# Designing an antibody Fv against ribosomal protein bS16

The target was bS16, a protein of the small subunit of the bacterial ribosome.

Target sequence: MLRIRLQRFGTKNEPTYRLVVAEQHIRRDGRFVEVLGHYNPSARGKATPLVINVERVDHWIKLGAQPSDTAKSLVKRARATIKA

Starting Fv: VH: QVQLTESGPGLVAPSQSLSITCTVSGFSLTSYNVHWVRQPPGKGLEWLVVIYLVGTTEYNSALKSRLSISKDNSKSQVFLKMNSLQTDDTAMYYCARTFETFYWGQGTTLTVSS VL: DIELTQSPATLSVTPGDSVSLSCRASQSVSDFLHWYQQKSHESPRLLIKYASELESGIPSRFSGSGSGTDFTLSINSVETEDFGMYFCQQSYSSEWTFGGGTKLEIK

Computed backbone of the complex, before any changes:
Amino acid sequence: MLRIRLQRFGTKNEPTYRLVVAEQHIRRDGRFVEVLGHYNPSARGKATPLVINVERVDHWIKLGAQPSDTAKSLVKRARATIKA
Amino acid sequence: QVQLTESGPGLVAPSQSLSITCTVSGFSLTSYNVHWVRQPPGKGLEWLVVIYLVGTTEYNSALKSRLSISKDNSKSQVFLKMNSLQTDDTAMYYCARTFETFYWGQGTTLTVSS
Amino acid sequence: DIELTQSPATLSVTPGDSVSLSCRASQSVSDFLHWYQQKSHESPRLLIKYASELESGIPSRFSGSGSGTDFTLSINSVETEDFGMYFCQQSYSSEWTFGGGTKLEIK
């Protein structure tokens, strides 16, 4: 089963994340099928905290990928930004 | 030892069909996506197709009507088929595994000539 | 289809020079832009992924910058092994596209 979830990277003091499609059995920091976006919760000033390719998210959901609760929330934020 | 090795016919006449095989070792096709990319002599790279680890596929829209990709996970082989070959299909054809580290095959040359 | 335009087509330099190669996308690709090196008769080699992330095993004299439509690959103090072709590639779309390349050659 494919999952849409966050993969952590960046530094311990300033973690950043990729939104990824990965197999359910793969560890959180392991292999992934596709990178769907980037999330920097510590972004300040001009830096953009959230970038998601919502069309690719929709593609994988149609194929049965299950987003995590955090992924759902971030995708919802990204859709709202595009619509505004 | 991750390896990808392309094998194909080398020389094909126009209007015929091509079949190229990518044989992989050192990893499972159920765990990695495989792409096909070609490069005409002295020119840039053109992406053709991907087969995902789960078996779904996506194609270059300009070539989709002439391309198909499949794989046999148990034989560690990925197959590229291209119909209606023309002389401008002459190129080096690569398969590549993409994930944390990109591994490319050495390529196989296809010449389309009468 | 997302077009990537690289400039210049050819860049002639002396070893030790610092250079910048440009890649411009016909529409935003966010940071889903990658850089490859290809030497004569070799397969492509990934240098930079996601605009600015240096691939493991690549010398630190290579760096990438940019986002959206404008991207730059920089080589600080070119070495003789760096001569060859350089391509950008976008993965924002499932249909990958590559730039036409920049040839880095010895002056």

Numbering is sequential along each chain, not by an antibody scheme. The target site combined strand residues (including Arg18, Glu23, Val33, Val35, His38 and Val51), loop residues (Arg31, Phe32 and Asn53) and a helical face (Glu55, Arg56, His59 and Trp60). Nothing was measured: all structures and binding outcomes were computational predictions.

## Candidate 1

Carrying heavy-chain N33W+L53W+F99W, the modelled complex appeared less stable than the starting one. Heavy-chain Asn33 had hydrogen-bonded to the backbone of target Val33, while heavy-chain Leu53 had rested against target Glu23 and Val33, and heavy-chain Phe99 against target Phe32. The candidate could not be placed reliably, so crowding by the tryptophans was only a plausible explanation.

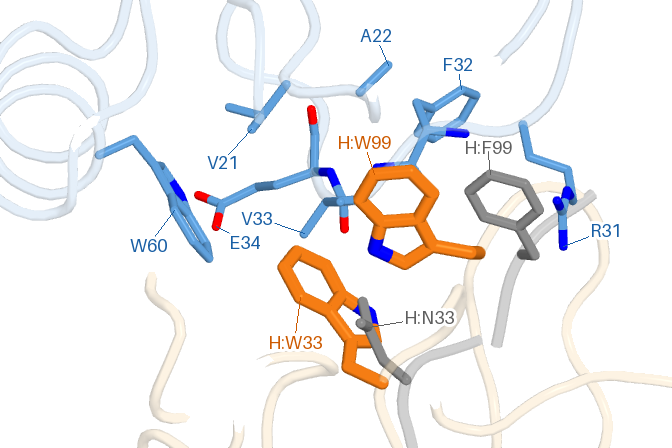
Heavy-chain F99W+N33W laid onto the earlier pose near target Phe32 and Val33, with old side chains gray, new ones orange and target residues blue. These views use one predicted model apiece and draw its polar contacts as dashes; the discussion ignores those that don't recur across predictions.

## Candidate 2

Predicted affinity after heavy-chain L53F and light-chain D31E+Y50R stood below that of the start. Light-chain Asp31 had hydrogen-bonded to target His38, and light-chain Tyr50 had covered target Arg18, Val35 and His38. No dependable pose emerged. The new arginine may have repelled target Arg18, or the phenylalanine may have fitted poorly beside target Val33.

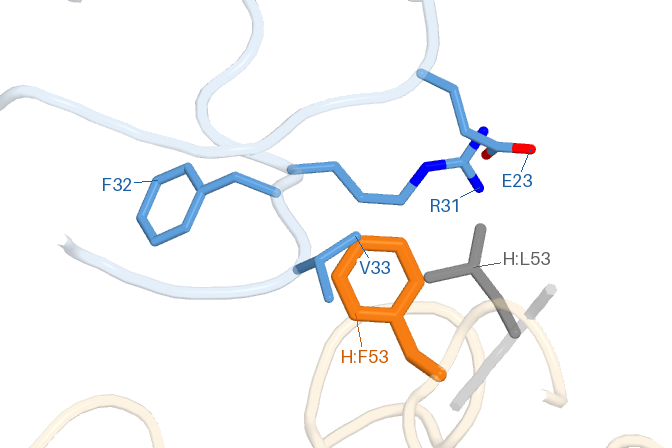
Heavy-chain L53F near target Glu23, Phe32 and Val33.

## Candidate 3

For heavy-chain N33I+T56E+E58S, the binding prediction was unfavorable. Heavy-chain Thr56 had touched target Leu63, and heavy-chain Glu58 had formed a salt bridge with target Arg56 and a hydrogen bond with target His59. The new geometry was uncertain, but serine cannot make that bridge, nor can an isoleucine side chain bond to the backbone of target Val33.

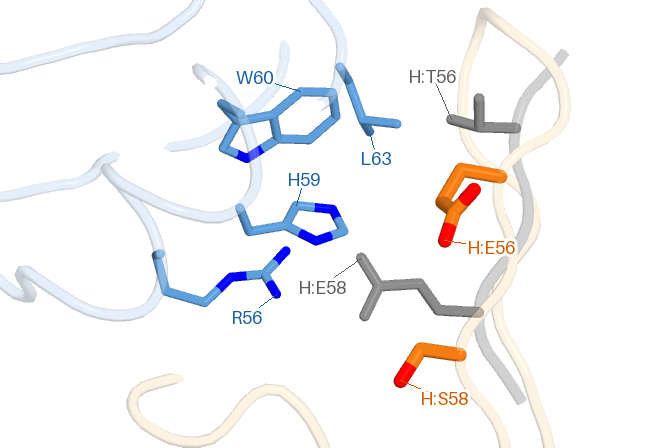
Heavy-chain T56E+E58S near target Arg56, His59 and Leu63.

## Candidate 4

With light-chain D31L+Y50D+S94R, the start was matched as a predicted binder, and it was retained. Light-chain Leu31 lost the hydrogen bond to target His38, but light-chain Asp50 supplied one, which may have compensated. Light-chain Arg94, like the serine before it, only grazed target Arg56.

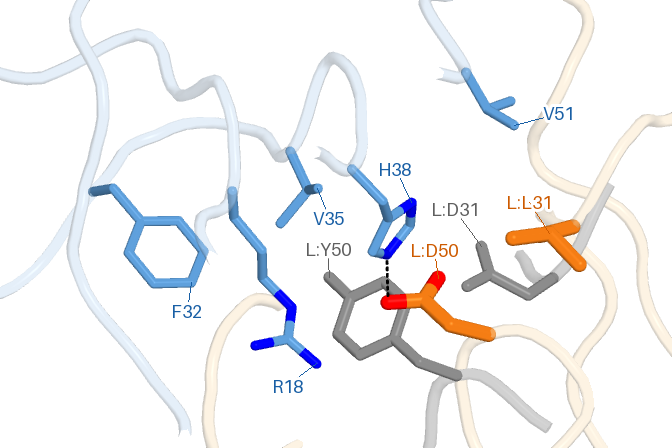
Light-chain Y50D+D31L near target Arg18, His38 and Val51.

## Candidate 5

When heavy-chain S31N and light-chain S30D+F32I were applied, predicted binding went down. Heavy-chain Ser31 had contacted target Arg31, light-chain Ser30 had skimmed target Val51, and light-chain Phe32 had lain against target Val35 and His38. Losing that broad ring was a possible cause, though there was no trustworthy pose to confirm it.

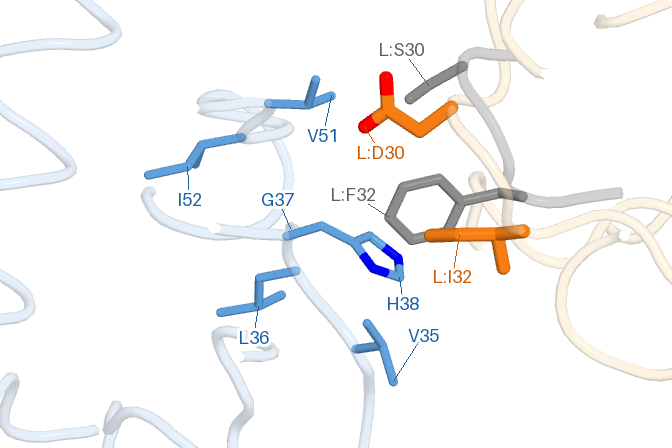
Light-chain F32I+S30D laid onto the earlier pose near target Val35, His38 and Val51.

## Candidate 6

With heavy-chain Y52F and light-chain D31A+F32V, the computed complex looked less stable than the start. Heavy-chain Tyr52 had nestled against target Val33 and Trp60 and hydrogen-bonded to target Arg56. Phenylalanine lacks its hydroxyl, while the light-chain mutations removed a carboxylate and a ring that had met target His38. The new contacts could not be established.

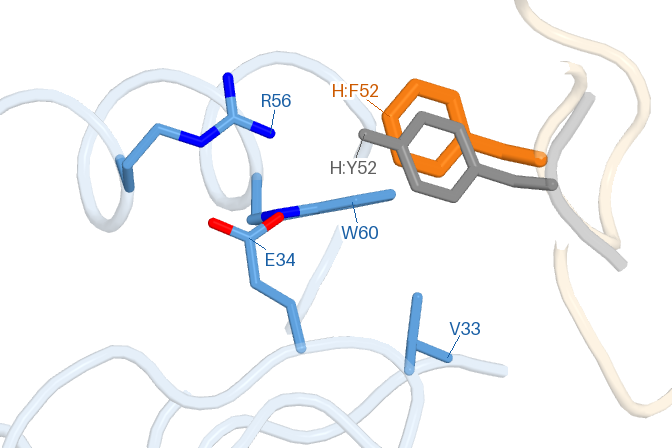
Heavy-chain Y52F laid onto the earlier pose near target Val33, Arg56 and Trp60.

## Candidate 7

Computed affinity after heavy-chain E58K+E100T and light-chain Y50R fell below that of the start. Heavy-chain Glu100 had only brushed target Gly30 and Arg31. The other mutations put positive charges at positions that had faced target Arg56 and Arg18, suggesting repulsion, although the binding arrangement remained unresolved.

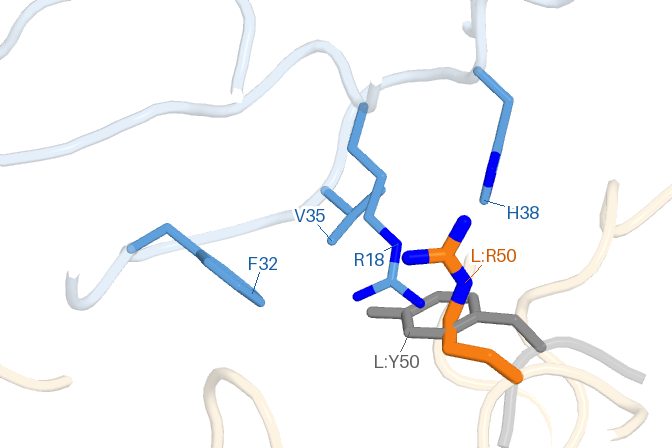
Light-chain Y50R laid onto the earlier pose near target Arg18, Val35 and His38.

## Candidate 8

The predicted effect of heavy-chain Y32I+Y52S and light-chain E53V on binding was unfavorable. The mutations removed rings that had met target Arg31, Val33 and Trp60, along with the carboxylate that had paired with target Arg18. The model gave no reliable placement, and any of these losses could have mattered.

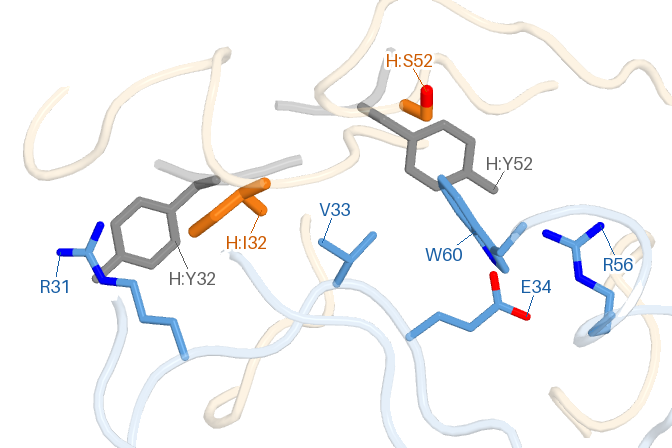
Heavy-chain Y52S+Y32I near target Arg31, Val33 and Trp60.

## Candidate 9

With heavy-chain F99Y and light-chain Y92K, the start was far outperformed as a predicted binder, and this became the best design so far. Heavy-chain Tyr99 leaned on target Arg31, where the phenylalanine had met target Phe32. Light-chain Lys92 kept the contact and backbone hydrogen bond with target Asn53, while heavy-chain Tyr52 lost contact with target Val33. These modest shifts did not explain so large a gain.

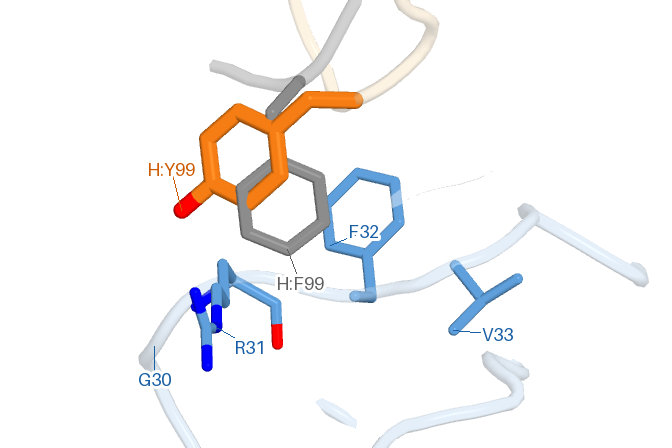
Heavy-chain F99Y near target Arg31 and Phe32.

## Candidate 10

Applying heavy-chain E100D and light-chain D31P+K92Y sent predicted binding sharply down. In the best design so far, heavy-chain Glu100 formed a salt bridge with target Arg18 and touched target Phe32. Aspartate held no steady contact, probably because it is shorter. Light-chain Pro31 and Tyr92 still touched target His38 and Asn53, respectively, but the hydrogen bonds were gone.

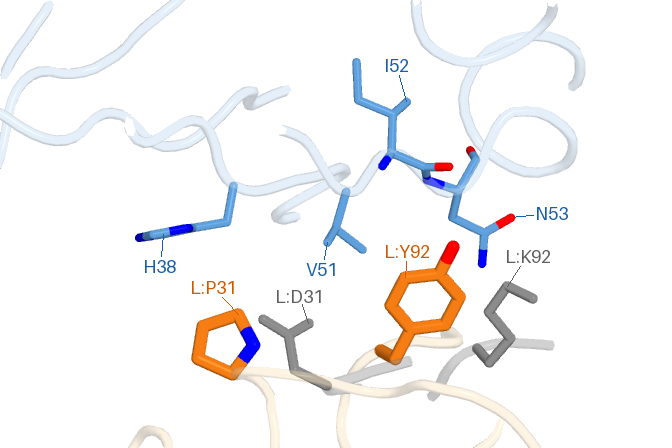
Light-chain K92Y+D31P near target His38 and Asn53.

## Candidate 11

Carrying heavy-chain S31D+Y99D and light-chain W96F, the modelled complex appeared more stable, and these mutations were carried forward. Heavy-chain Asp31 replaced a hydrogen bond to target Arg31 with a salt bridge, a plausible contributor that was not tested alone. Target Arg31 also gained a bond to the backbone of heavy-chain Thr30 but lost contact with heavy-chain Tyr32. Heavy-chain Asp99 met target Phe32, and light-chain position 96 had no steady contact before or after.

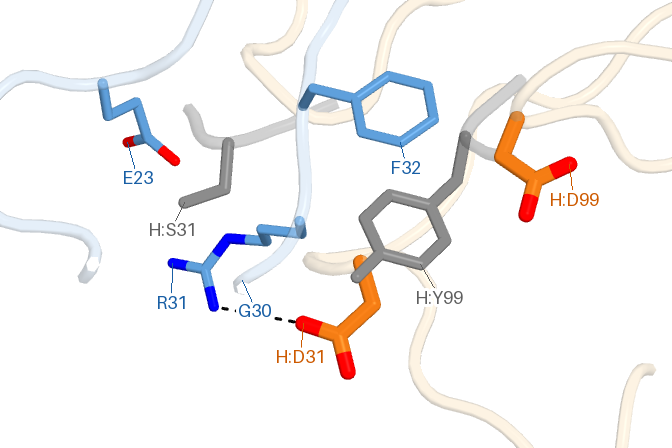
Heavy-chain Y99D+S31D near target Arg31 and Phe32.

## Candidate 12

Predicted affinity after heavy-chain L53D and light-chain F32Y stood far below that of the best design so far. Heavy-chain Leu53 had covered target Val33, and light-chain Phe32 had sat among target Leu36, Gly37, His38, Val51 and Asn53. No convincing pose was found. Burying a new charge or hydroxyl in these places may have been costly.

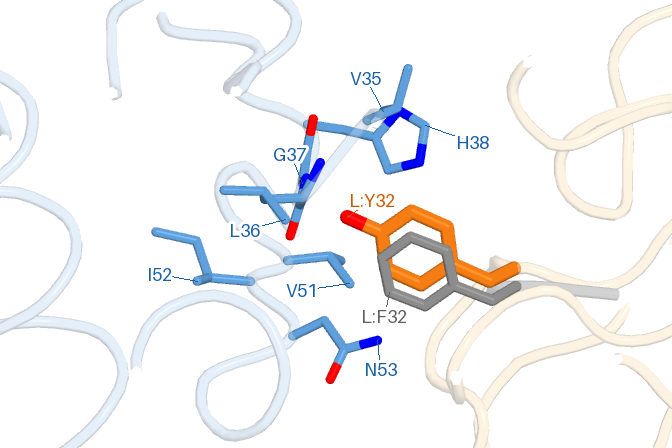
Light-chain F32Y laid onto the earlier pose near target Leu36, His38 and Val51.

## Candidate 13

For light-chain F32Y+Y50F+K92D, the binding prediction was strongly unfavorable. Light-chain Tyr50 had contacted target Arg18 and His38, and light-chain Lys92 had by now formed a salt bridge with target Glu55, which aspartate would be expected to repel. The pose was uncertain, and the recurrence of F32Y made its hydroxyl another suspect.

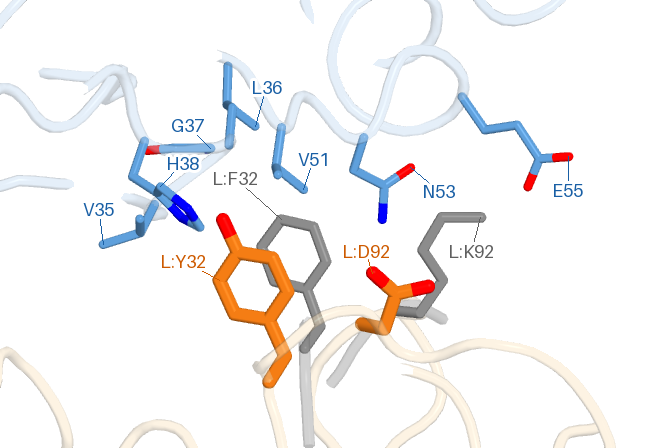
Light-chain F32Y+K92D near target His38, Asn53 and Glu55.

## Candidate 14

Against heavy-chain N33D+Y52N and light-chain S94Y, the best design so far remained much the better predicted binder. Aspartate lacks the amide donor that probably let heavy-chain Asn33 bond to the backbone of target Val33, and asparagine offers no ring to target Trp60. Light-chain Ser94 had scarcely reached target Arg56. With the candidate's placement unsettled, the cause stayed uncertain.

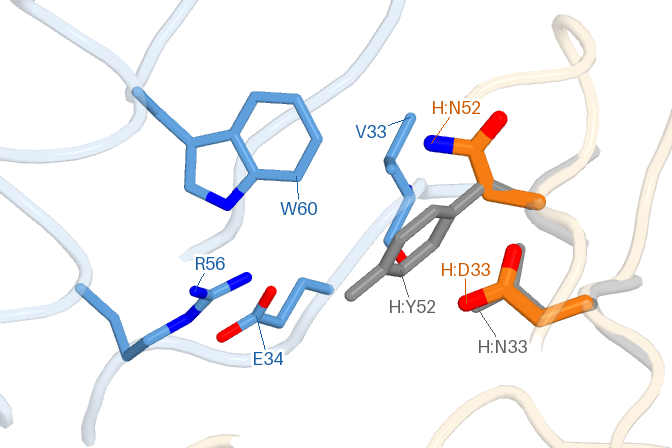
Heavy-chain Y52N+N33D laid onto the earlier pose near target Val33, Arg56 and Trp60.

## Candidate 15

When light-chain D31R+Y50D+S91R was applied, predicted binding went up, and the mutations were kept. Light-chain Asp50 took over hydrogen bonding to target His38, which light-chain Arg31 only grazed. Light-chain Arg91, replacing a marginal serine, reached the backbone of target Val35 and bonded through its own backbone to target Asn53.

Nearby, light-chain Ser93 gained a hydrogen bond to target Glu55, and light-chain Phe96 met target Arg56. A similar handover at target His38 had accompanied no gain in candidate 4, which suggested a role for S91R without isolating it.

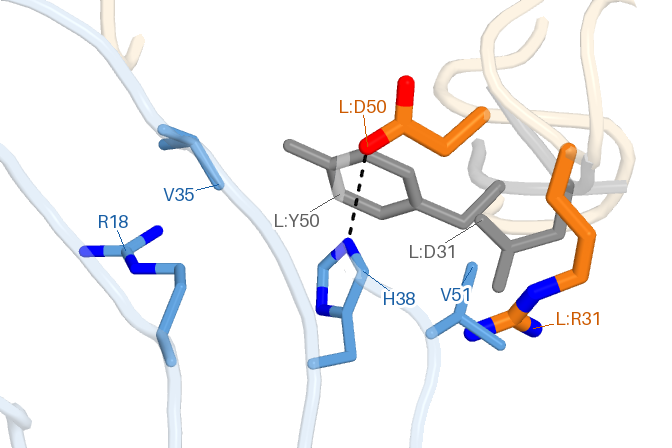
Light-chain D31R+Y50D near target Arg18, His38 and Val51.

## Candidate 16

With heavy-chain D99T and light-chain F32L, the computed complex appeared far less stable than the best design so far. Light-chain Phe32 had spanned target Val51, Ile52 and Asn53, whereas leucine reached only the last. The light-chain bonds to target Glu55 also disappeared. Heavy-chain Thr99 made firmer contact with target Phe32, so the light-chain losses seemed the likelier cause.

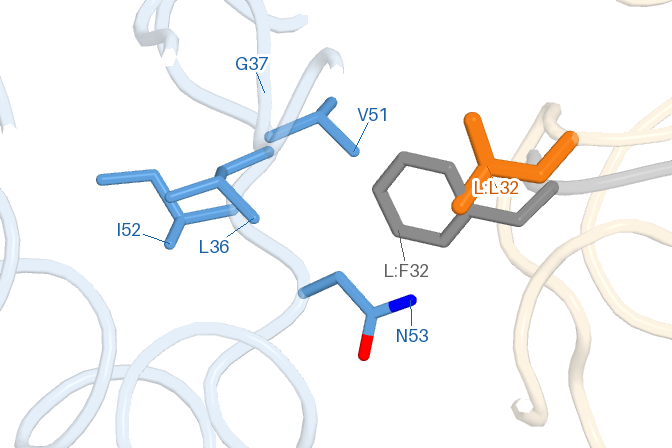
Light-chain F32L near target Val51, Ile52 and Asn53.

## Candidate 17

Modelled affinity after heavy-chain L53G and light-chain S94F lay far below that of the best design so far. Glycine gave up the leucine's contacts with target Glu23 and Val33 and may have loosened the loop. Light-chain Phe94 offered little in return, merely brushing target Arg56 and His59, while light-chain Ser93 lost its bond to target Glu55.

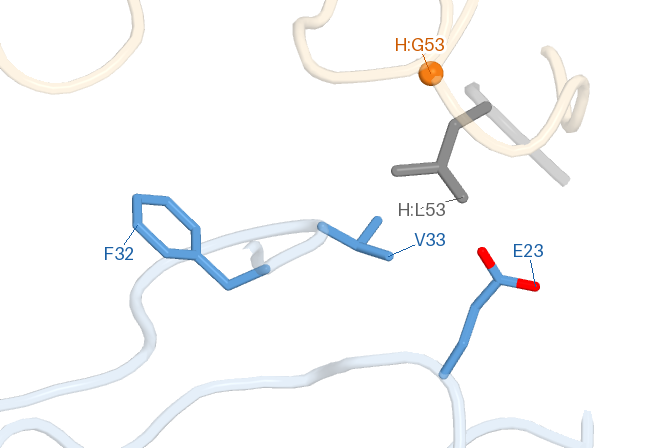
Heavy-chain L53G near target Glu23 and Val33.

## Candidate 18

The predicted effect of light-chain D50E+K92R+S93T on binding was neutral, and the mutations were not kept. Light-chain Glu50 preserved the hydrogen bond to target His38, and light-chain Arg92 the salt bridge with target Glu55. Light-chain Thr93 touched that glutamate without hydrogen bonding, a loss perhaps offset by new bonds from heavy-chain Glu58 to target His59 and from light-chain Ser94 to target Arg56.

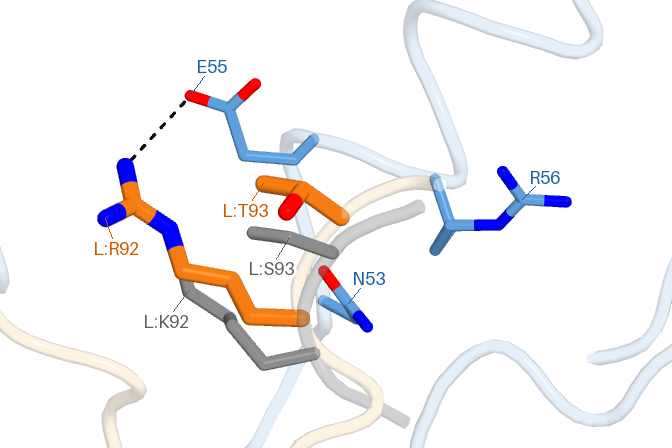
Light-chain K92R+S93T near target Asn53, Glu55 and Arg56.

## The resulting design

Candidate 15 was the overall best, with a confidently modelled interface and far better predicted binding than the start. Relative to the start, it carried heavy-chain S31D+F99D and light-chain D31R+Y50D+S91R+Y92K+W96F.

Final Fv: VH: QVQLTESGPGLVAPSQSLSITCTVSGFSLTDYNVHWVRQPPGKGLEWLVVIYLVGTTEYNSALKSRLSISKDNSKSQVFLKMNSLQTDDTAMYYCARTDETFYWGQGTTLTVSS VL: DIELTQSPATLSVTPGDSVSLSCRASQSVSRFLHWYQQKSHESPRLLIKDASELESGIPSRFSGSGSGTDFTLSINSVETEDFGMYFCQQRKSSEFTFGGGTKLEIK

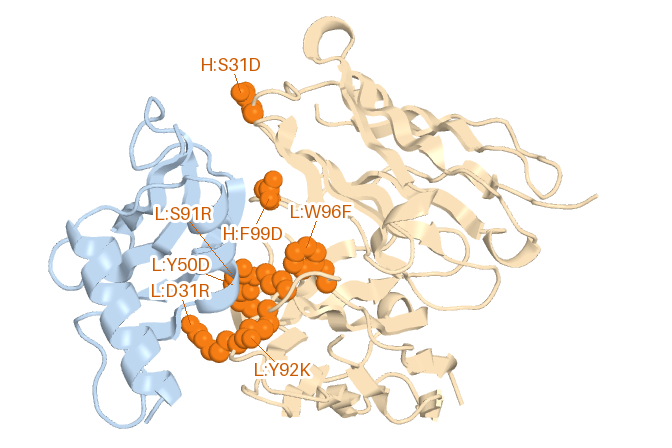
The final complex, with the target pale blue, the binder pale orange and side chains that differ from the start as orange spheres.

## What this target wants from a binder

Because mutations always came in groups, preferences at single positions were inferences. The predictions favored complementary charges: heavy-chain Asp31, Glu58 and Glu100 facing target Arg31, Arg56 and Arg18, respectively, and lysine or arginine at light-chain position 92 facing target Glu55.

For hydrogen bonds, they favored heavy-chain Asn33 and light-chain Arg91 reaching the target backbone at Val33 and Val35, and either acidic residue at light-chain position 50 for target His38. For shape, they favored heavy-chain Tyr52 and Leu53 around target Val33, and light-chain Phe32 against target Val51, Ile52 and Asn53.

The predictions disfavored every candidate that replaced those shape-matching residues, even conservatively, or that replaced heavy-chain Asn33. They also argued against shortening heavy-chain Glu100, placing arginine at light-chain position 50, and reversing the charge at heavy-chain position 58 or light-chain position 92.